# A minibinder series against a HIT domain-containing protein

The binder covered a largely hydrophobic surface, formed by a helix, part of a strand and the neighbouring loops, with polar and charged side chains among them. That surface belongs to a HIT domain-containing protein from Bacteria candidate phyla.

Target sequence: MTEKTIFHRIRDKEIPASIVYEDDEVLAFKDIHPKAPTHLLFIAKKDEDFVPSIDDLTEETAHVPGLLIRKAQKFAQEHGITGYQLKFHVGKGGGQEVFYLHLHFLSEQKLADD

Starting binder, 86 residues: SELTPEERARYRRQLERLLREHPSLRESIARLAREYGITSEGGLREVFEAAFDIYARFAGQSMSESELILLIPYSFEAHAEAYAAR

Computed backbone of the complex, before any changes:
């Protein structure tokens, strides 16, 4: 079996992170090496939604990127963020360092609740 | 955790090597210290030692070096936040 990544451990609350949003389906937390005033990572929480990378999507997990994107869209609306970038890094060559699928959310706007 | 003194010493040397070899890791720690207002040497040492305790629990597990490099600043931020709230 694949060993747990650091994002599995953050999801399971074994390692702390600065969590900004959480529901039954997704978790969003601050990237520890931010490239923008707001830089968040969105991950799926359910084991059946786990996939290491975009390059590993199957028919069963094909919905997961859309789930993450939709949650990020709602987060932006709820926090008054009107401009942002959404990115997936795909594989080591694409800059991916943790093989737990995560959506980057980047904005020049700061979170109002900070 | 139930680490021997020898294991803790080994993991501390490993962490010290990572800090020497990775300027971005040192920069992240410095940034977090500034963000949370940790200006004293004693406060910085206290927060770093708490972060080391988390690191040591996972350093002996099958965690990649790139993941260990991420573990430190996540752990540091949490303890810096707690320290700043006192």
């Amino acid at each position: 079996m694949t060993e747990k990544t650091i994002f599995h451990r953050i999801r399971d609350k074994e390692i702390p992170a600065s969590i900004v949003y959480e529901d039954d389906e997704v978790l969003a937390f601050k990237d520890i090496h931010p490239k923008a005033p707001t830089h968040l990572l969105f991950i799926a929480k359910k084991d059946e939604d786990f996939v290491p990378s975009i390059d590993d999507l199957t028919e069963e997990t094909a919905h997961v990127p859309g789930l993450l994107i939709r949650k990020a869209q709602k987060f932006a609306q709820e926090h008054g963020i009107t401009g942002y970038q959404l990115k997936f890094h795909v594989g080591k060559g694409g800059g991916q360092e943790v093989f737990y699928l995560h959506l980057h959310f980047l904005s020049e706007q700061k979170l109002a609740d900070d | 955790s139930e680490l021997t003194p020898e294991e803790r010493a080994r993991y501390r040397r490993q962490l010290e090597r990572l800090l020497r070899e990775h300027p971005s890791l040192r920069e992240s720690i410095a940034r977090l210290a500034r963000e949370y207002g940790i200006t004293s040497e004693g406060g910085l040492r206290e927060v770093f030692e708490a972060a080391f305790d988390i690191y040591a629990r996972f350093a002996g597990q099958s965690m990649s070096e790139s993941e260990l490099i991420l573990l430190i600043p996540y752990s540091f931020e949490a303890h810096a936040e707690a320290y700043a709230a006192r």

All structures and outcomes here were computed, so the rankings reflect predicted interfaces rather than measured affinities.

In the starting model, the binder's second helix lay against the target loop carrying Ile32, His33 and Pro34. Its third helix met the target's Arg9, Glu14, Ile15 and Pro16, and its fourth ran across the target's Ile6, Ile10, Ala17, Phe29 and Ile32. Every edit was made in the binder, on the best design so far.

## Design 1: F58P

F58P replaced a third-helix phenylalanine that rested against the target's Arg9, Glu14 and Ile15. What the edit did, basically, was reduce predicted binding, and it was dropped. Proline made no lasting contact, and the binder's Ile54 and Glu77 lost theirs, while its Glu35 came near the similarly charged target Asp114. Losing the ring probably hurt, and proline may also have distorted the helix.

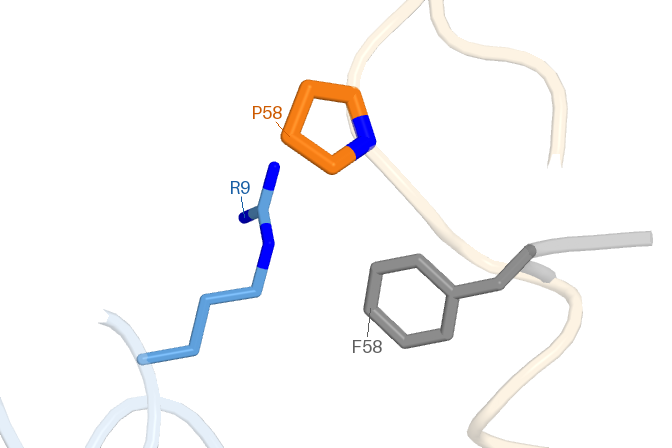
F58P near target Arg9, with the old binder laid onto the new pose (old side chain gray, new side chain orange, target residues blue). Here and below, any dashes link polar atoms that lie close in one sampled model; some don't hold up in repeat predictions, and the text doesn't count them.

## Design 2: Y74A

Y74A cut back a fourth-helix tyrosine that touched the target's Ile10, Ala17, Phe29 and Ile32. Introduced into the binder, it gave a lower predicted affinity, so tyrosine stayed. The variant could not be placed reliably on the target. Presumably a methyl group was too small to span the four hydrophobic residues that the ring had reached.

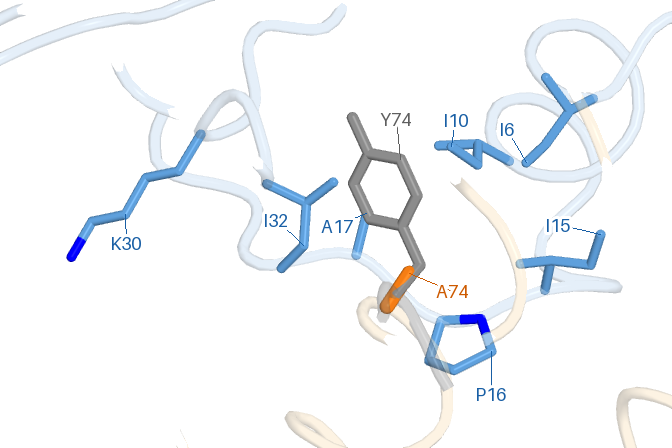
Y74A among target Ile10, Ala17 and Ile32.

## Design 3: Y74M

Y74M put a long, flexible side chain in place of the same ring. In predicted binding, this left the binder on par with the best design so far, and the edit was not kept. Methionine reached the target's Ile10, Ala17 and Ile32 but missed Phe29, and binder Met63 lost contact with target Arg9. A nonpolar chain of sufficient reach could apparently do much of the tyrosine's work.

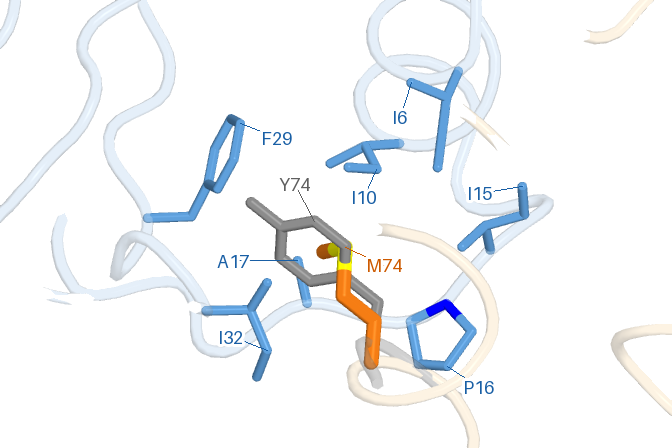
Y74M with target Ile10, Ala17, Phe29 and Ile32.

## Design 4: E77P

E77P changed a fourth-helix glutamate that leaned on target Ile32. When binding was modelled, the result was a large loss relative to the best design so far, and glutamate stayed. No dependable binding geometry emerged. Proline lacks the amide hydrogen needed for helical hydrogen bonding, so it probably disturbed the helix that supplied much of the interface.

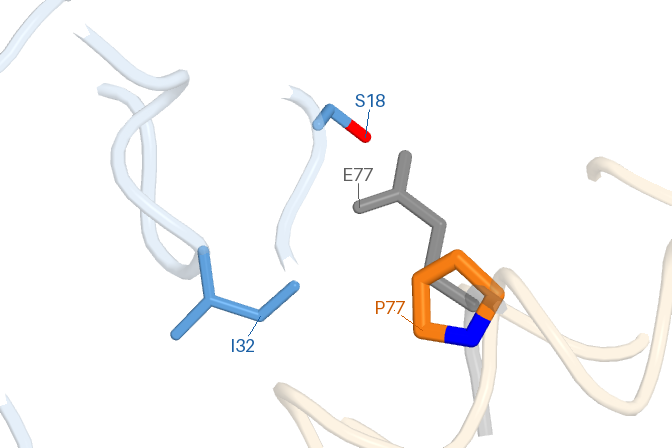
E77P beside target Ser18 and Ile32.

## Design 5: Y74E

Y74E put a carboxylate where the tyrosine had met the target's Ile10, Ala17, Phe29 and Ile32. The predicted outcome was a large loss of affinity, and the edit was discarded. The pose was too uncertain to read contacts from, but burying a charge among nonpolar side chains is costly, which may explain a steeper fall than with alanine.

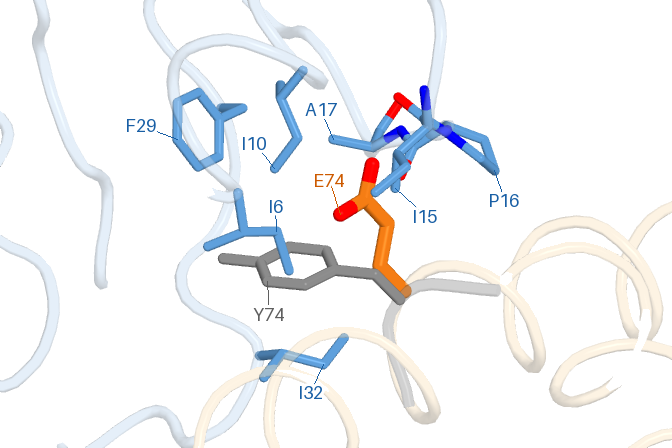
The Y74E variant laid onto the earlier design's pose, with target Ile10, Ala17, Phe29 and Ile32.

## Design 6: M63F

M63F replaced a methionine that touched target Arg9 from the loop between the binder's third and fourth helices. Carrying it, the modelled complex appeared more stable, and this became the best design so far.

The phenylalanine itself had no persistent target contact, and binder Ile54 lost target Pro16. Hydrogen bonds appeared elsewhere, from binder Ser28 and Arg57 to the backbones of target Ile32 and Glu14 respectively, and from the binder's Ile69 backbone to target His33. The benefit may have been indirect, through a shift in how the binder sat.

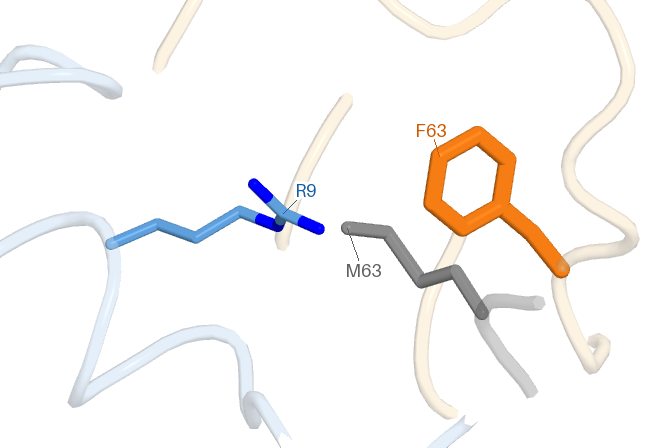
M63F near target Arg9.

## Design 7: S28T/L70M

S28T/L70M changed a second-helix serine that hydrogen-bonded to target His33 and the Ile32 backbone, and a fourth-helix leucine that only grazed the target's Ile6, Ile32, His33 and Val98. Together, the edits boosted predicted binding, and both were carried forward.

Threonine kept the bond to target His33 and also packed against it, though the backbone bond went. Methionine settled onto target Ile6 and Val98. The binder's Ile54, Ser62 and Phe63 picked up target Pro16, Glu3 and Thr5 respectively, while its Arg57 and Ile69 lost their hydrogen bonds. Closer packing probably helped, but this design alone could not divide the credit.

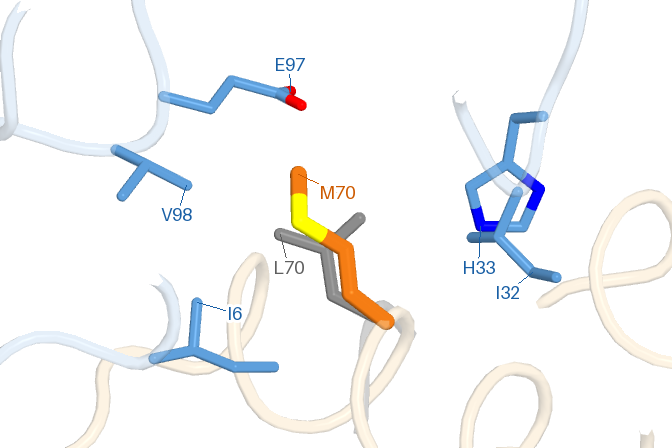
L70M with target Ile6, Ile32, His33, Glu97 and Val98.

## Design 8: M70T/Y74Q

M70T/Y74Q replaced the methionine on target Ile6 and Val98, along with the tyrosine, which by now also hydrogen-bonded to the backbone of target Lys30. The pair gave a severely compromised predicted affinity and was dropped. Threonine held only target Ile6, and glutamine only target Ala17 and Ile32, although the binder's Ile69 backbone regained its bond to target His33. Smaller, more polar side chains probably left too much hydrophobic surface uncovered, with neither edit's share established.

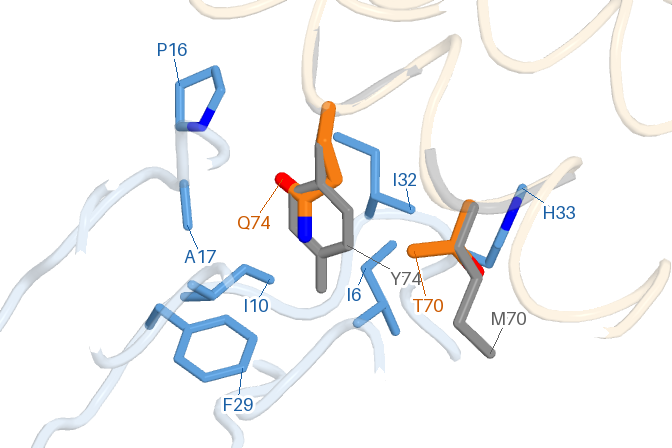
M70T/Y74Q with target Ile6, Ile10, Ala17, Phe29 and Ile32.

## Design 9: E81R

E81R reversed the charge of a fourth-helix glutamate that had no consistent contact with the target. In terms of predicted binding, it made the binder superior to the best design so far, and it was kept. Arginine formed a hydrogen bond to target Ser18. Its length and hydrogen-bond donors plausibly suited this polar edge of the site, and the change in charge may also have contributed.

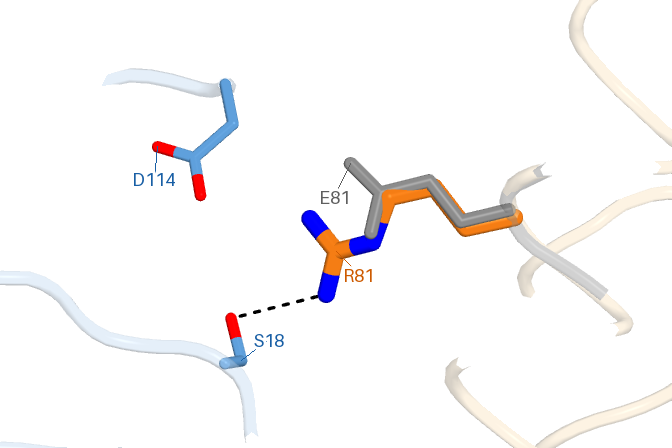
E81R with target Ser18 and Asp114.

## Design 10: E77L

E77L put leucine in place of the glutamate lying against target Ile32. Binding was computed for this variant, and the result was a large loss, so glutamate remained. Leucine touched both Ala17 and Ile32 of the target, so the contacts did not explain the result. Since leucine suits helices, backbone disruption was unlikely to account for both this and E77P; glutamate's charge or polarity may have mattered.

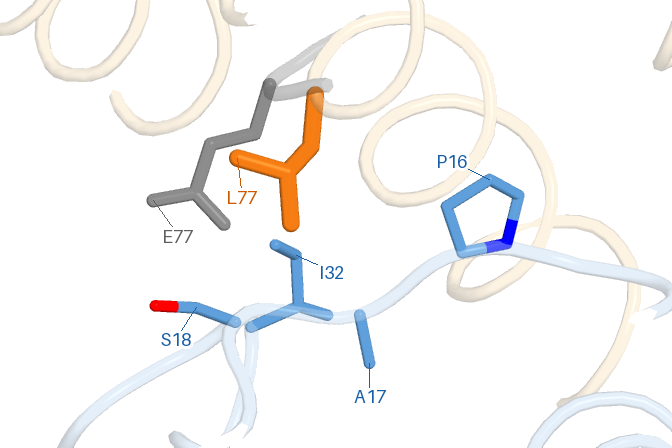
E77L beside target Pro16, Ala17, Ser18 and Ile32.

## Design 11: I54V

I54V removed one carbon from the third-helix isoleucine that sat on target Pro16. The prediction was a loss of affinity, and isoleucine stayed. Valine made no steady contact, although binder Glu67 gained one with target Thr5. The shorter side chain seemingly could not reach the proline ring.

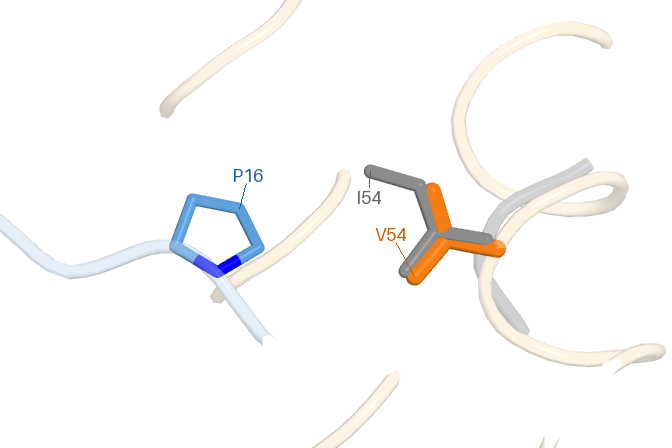
I54V opposite target Pro16.

## Design 12: I54M

I54M exchanged the same isoleucine on target Pro16 for an unbranched side chain. With it, the modelled complex appeared as stable as the best design so far, which remained unchanged. Methionine preserved the proline contact. Set beside valine, this suggested that reach mattered more here than branching.

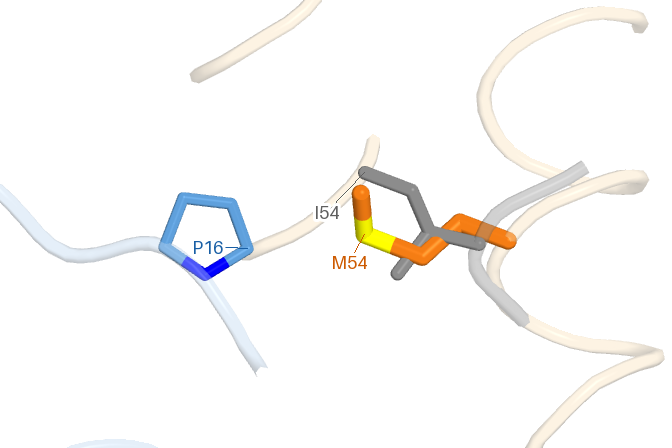
I54M opposite target Pro16.

## Design 13: M70L

M70L returned the methionine on target Ile6 and Val98 to leucine, leaving binder Thr28 in place. Its effect was to reduce predicted binding, so methionine was retained. Leucine again only brushed the target's Ile6, Ile32, His33 and Val98, while binder Glu67 gained target Thr5. This isolated a contribution from methionine, whose longer, flexible chain probably fitted better. The separate value of S28T remained unknown.

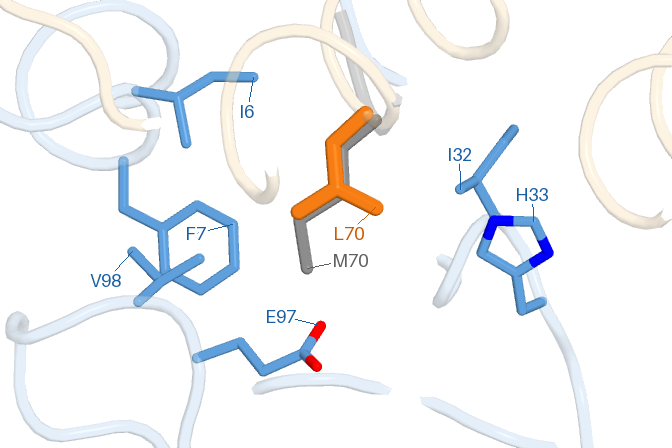
M70L among target Ile6, Ile32, His33 and Val98.

## Design 14: Q61V

Q61V replaced a loop glutamine that hydrogen-bonded to target Arg9. Introduced into the binder, it left predicted affinity about the same and was not adopted. Valine made only glancing contact with the arginine. The hydrogen bond was apparently worth little, as is common where water can satisfy both partners.

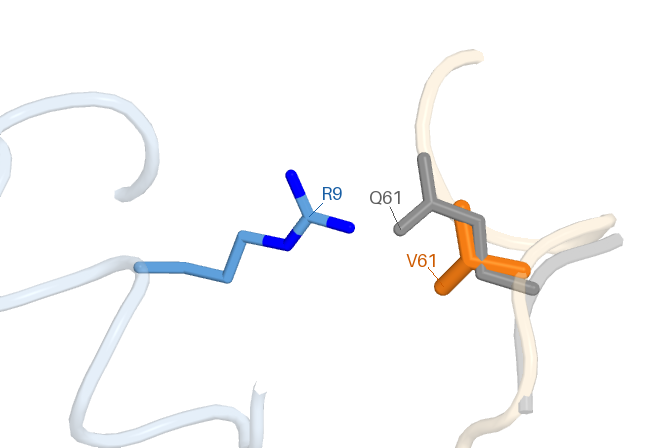
Q61V next to target Arg9.

## Design 15: Y74I

Y74I replaced the tyrosine, which now bonded to the backbones of target Lys30 and Ile32 besides making its four hydrophobic contacts. In predicted binding, the variant was inferior to the best design so far and was set aside.

Isoleucine touched only target Pro16 and Ile32. Binder Ile54 lost target Pro16, while binder Glu67, Leu71 and Glu77 gained contacts with target Thr5, Ile6 and Ser18 respectively. Hydrophobicity alone seemed insufficient, since this short, branched chain missed target Ile10 and Ala17, which both tyrosine and methionine had reached.

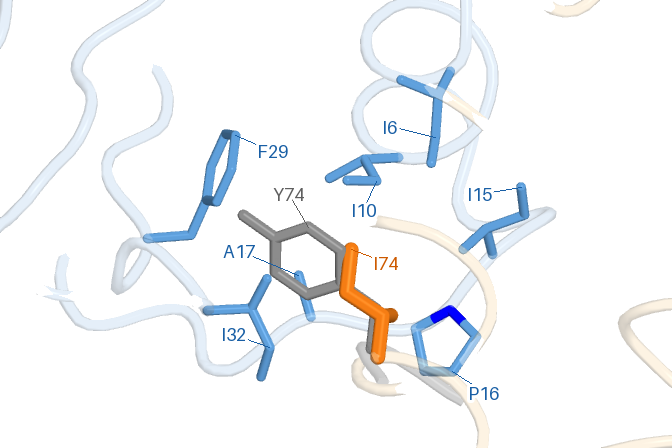
Y74I with target Ile10, Pro16, Ala17, Phe29 and Ile32.

## Design 16: P73A

P73A changed a proline within the fourth helix that rested on target Ile32. Modelling its binding showed a gain over the best design so far, and the edit was kept. Alanine touched the same residue, so the contacts offered no explanation. A plausible reason was a more regular helix, with the backbone amide hydrogen restored.

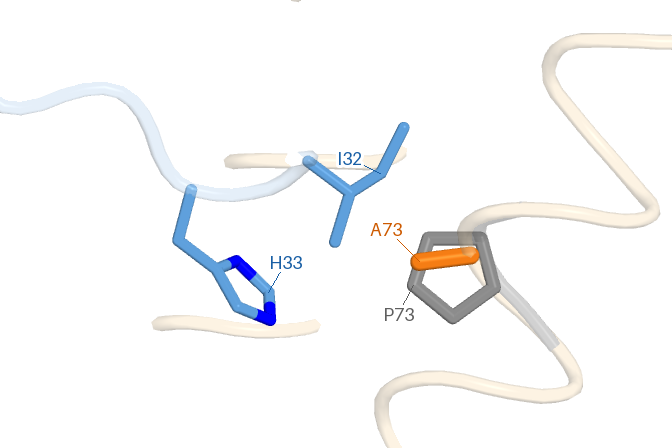
P73A beside target Ile32 and His33.

## Design 17: A73G

A73G removed the methyl group lying against target Ile32. The predicted outcome was essentially unchanged affinity, and alanine stayed. Glycine scarcely reached the isoleucine, which suggested that the earlier gain owed more to removing proline than to alanine's packing or its preference for helices.

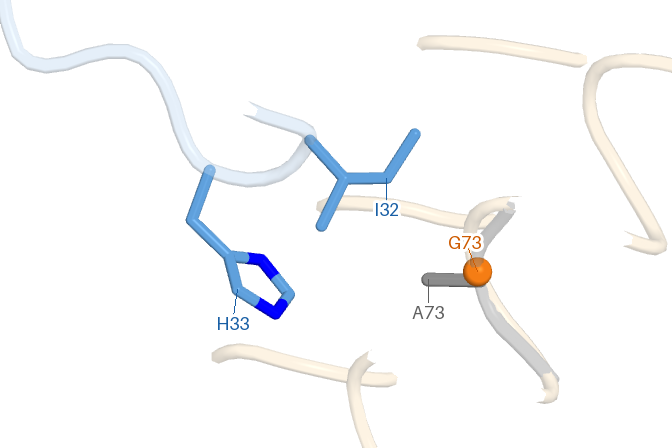
A73G beside target Ile32 and His33.

## The final design

The best overall was design 16, carrying S28T/M63F/L70M/P73A/E81R. It ranked far above the start in predicted binding, with a confidently modelled interface.

Final sequence: SELTPEERARYRRQLERLLREHPSLRETIARLAREYGITSEGGLREVFEAAFDIYARFAGQSFSESELIMLIAYSFEAHARAYAAR

In this model, binder Phe63 lay against the target's Thr5, Ile6 and Ile15. The bond from binder Arg81 to target Ser18 was no longer among the contacts, so that explanation for E81R remained tentative.

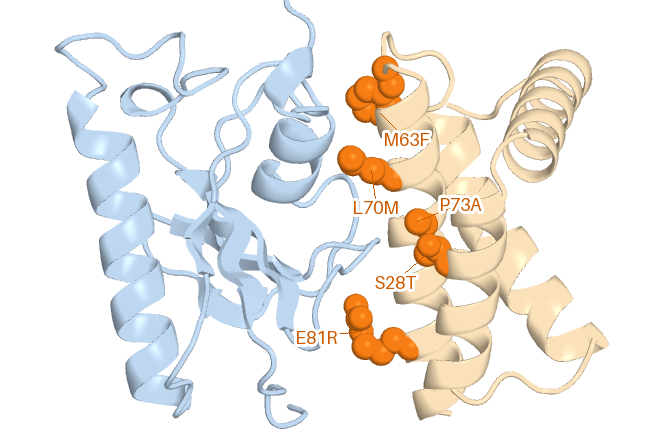
The whole final complex, with the target pale blue, the binder pale orange and side chains that differ from the start as orange spheres.

## What this target wants from a binder

The predictions favored an uninterrupted fourth helix presenting long side chains to the target's hydrophobic surface. Binder position 74 needed to reach target Ile10, Ala17 and Ile32, as tyrosine did and methionine also managed in the starting design. Methionine was preferred at binder position 70, against target Ile6 and Val98, and isoleucine or methionine at 54, against target Pro16.

Around these, the favored binder had phenylalanine at 58 and 63, glutamate at 77, arginine at 81, and alanine or glycine at 73. Its Thr28, Arg31 and Leu32 covered the target loop from Ile32 to Pro34, whereas the hydrogen bond from its Gln61 appeared dispensable.

The predictions argued against proline at binder positions 58, 73 and 77, shorter side chains at 54 and 70, and small, β-branched or acidic residues at 74. They also disfavored leucine at 77, where an extra hydrophobic contact came with much weaker predicted binding.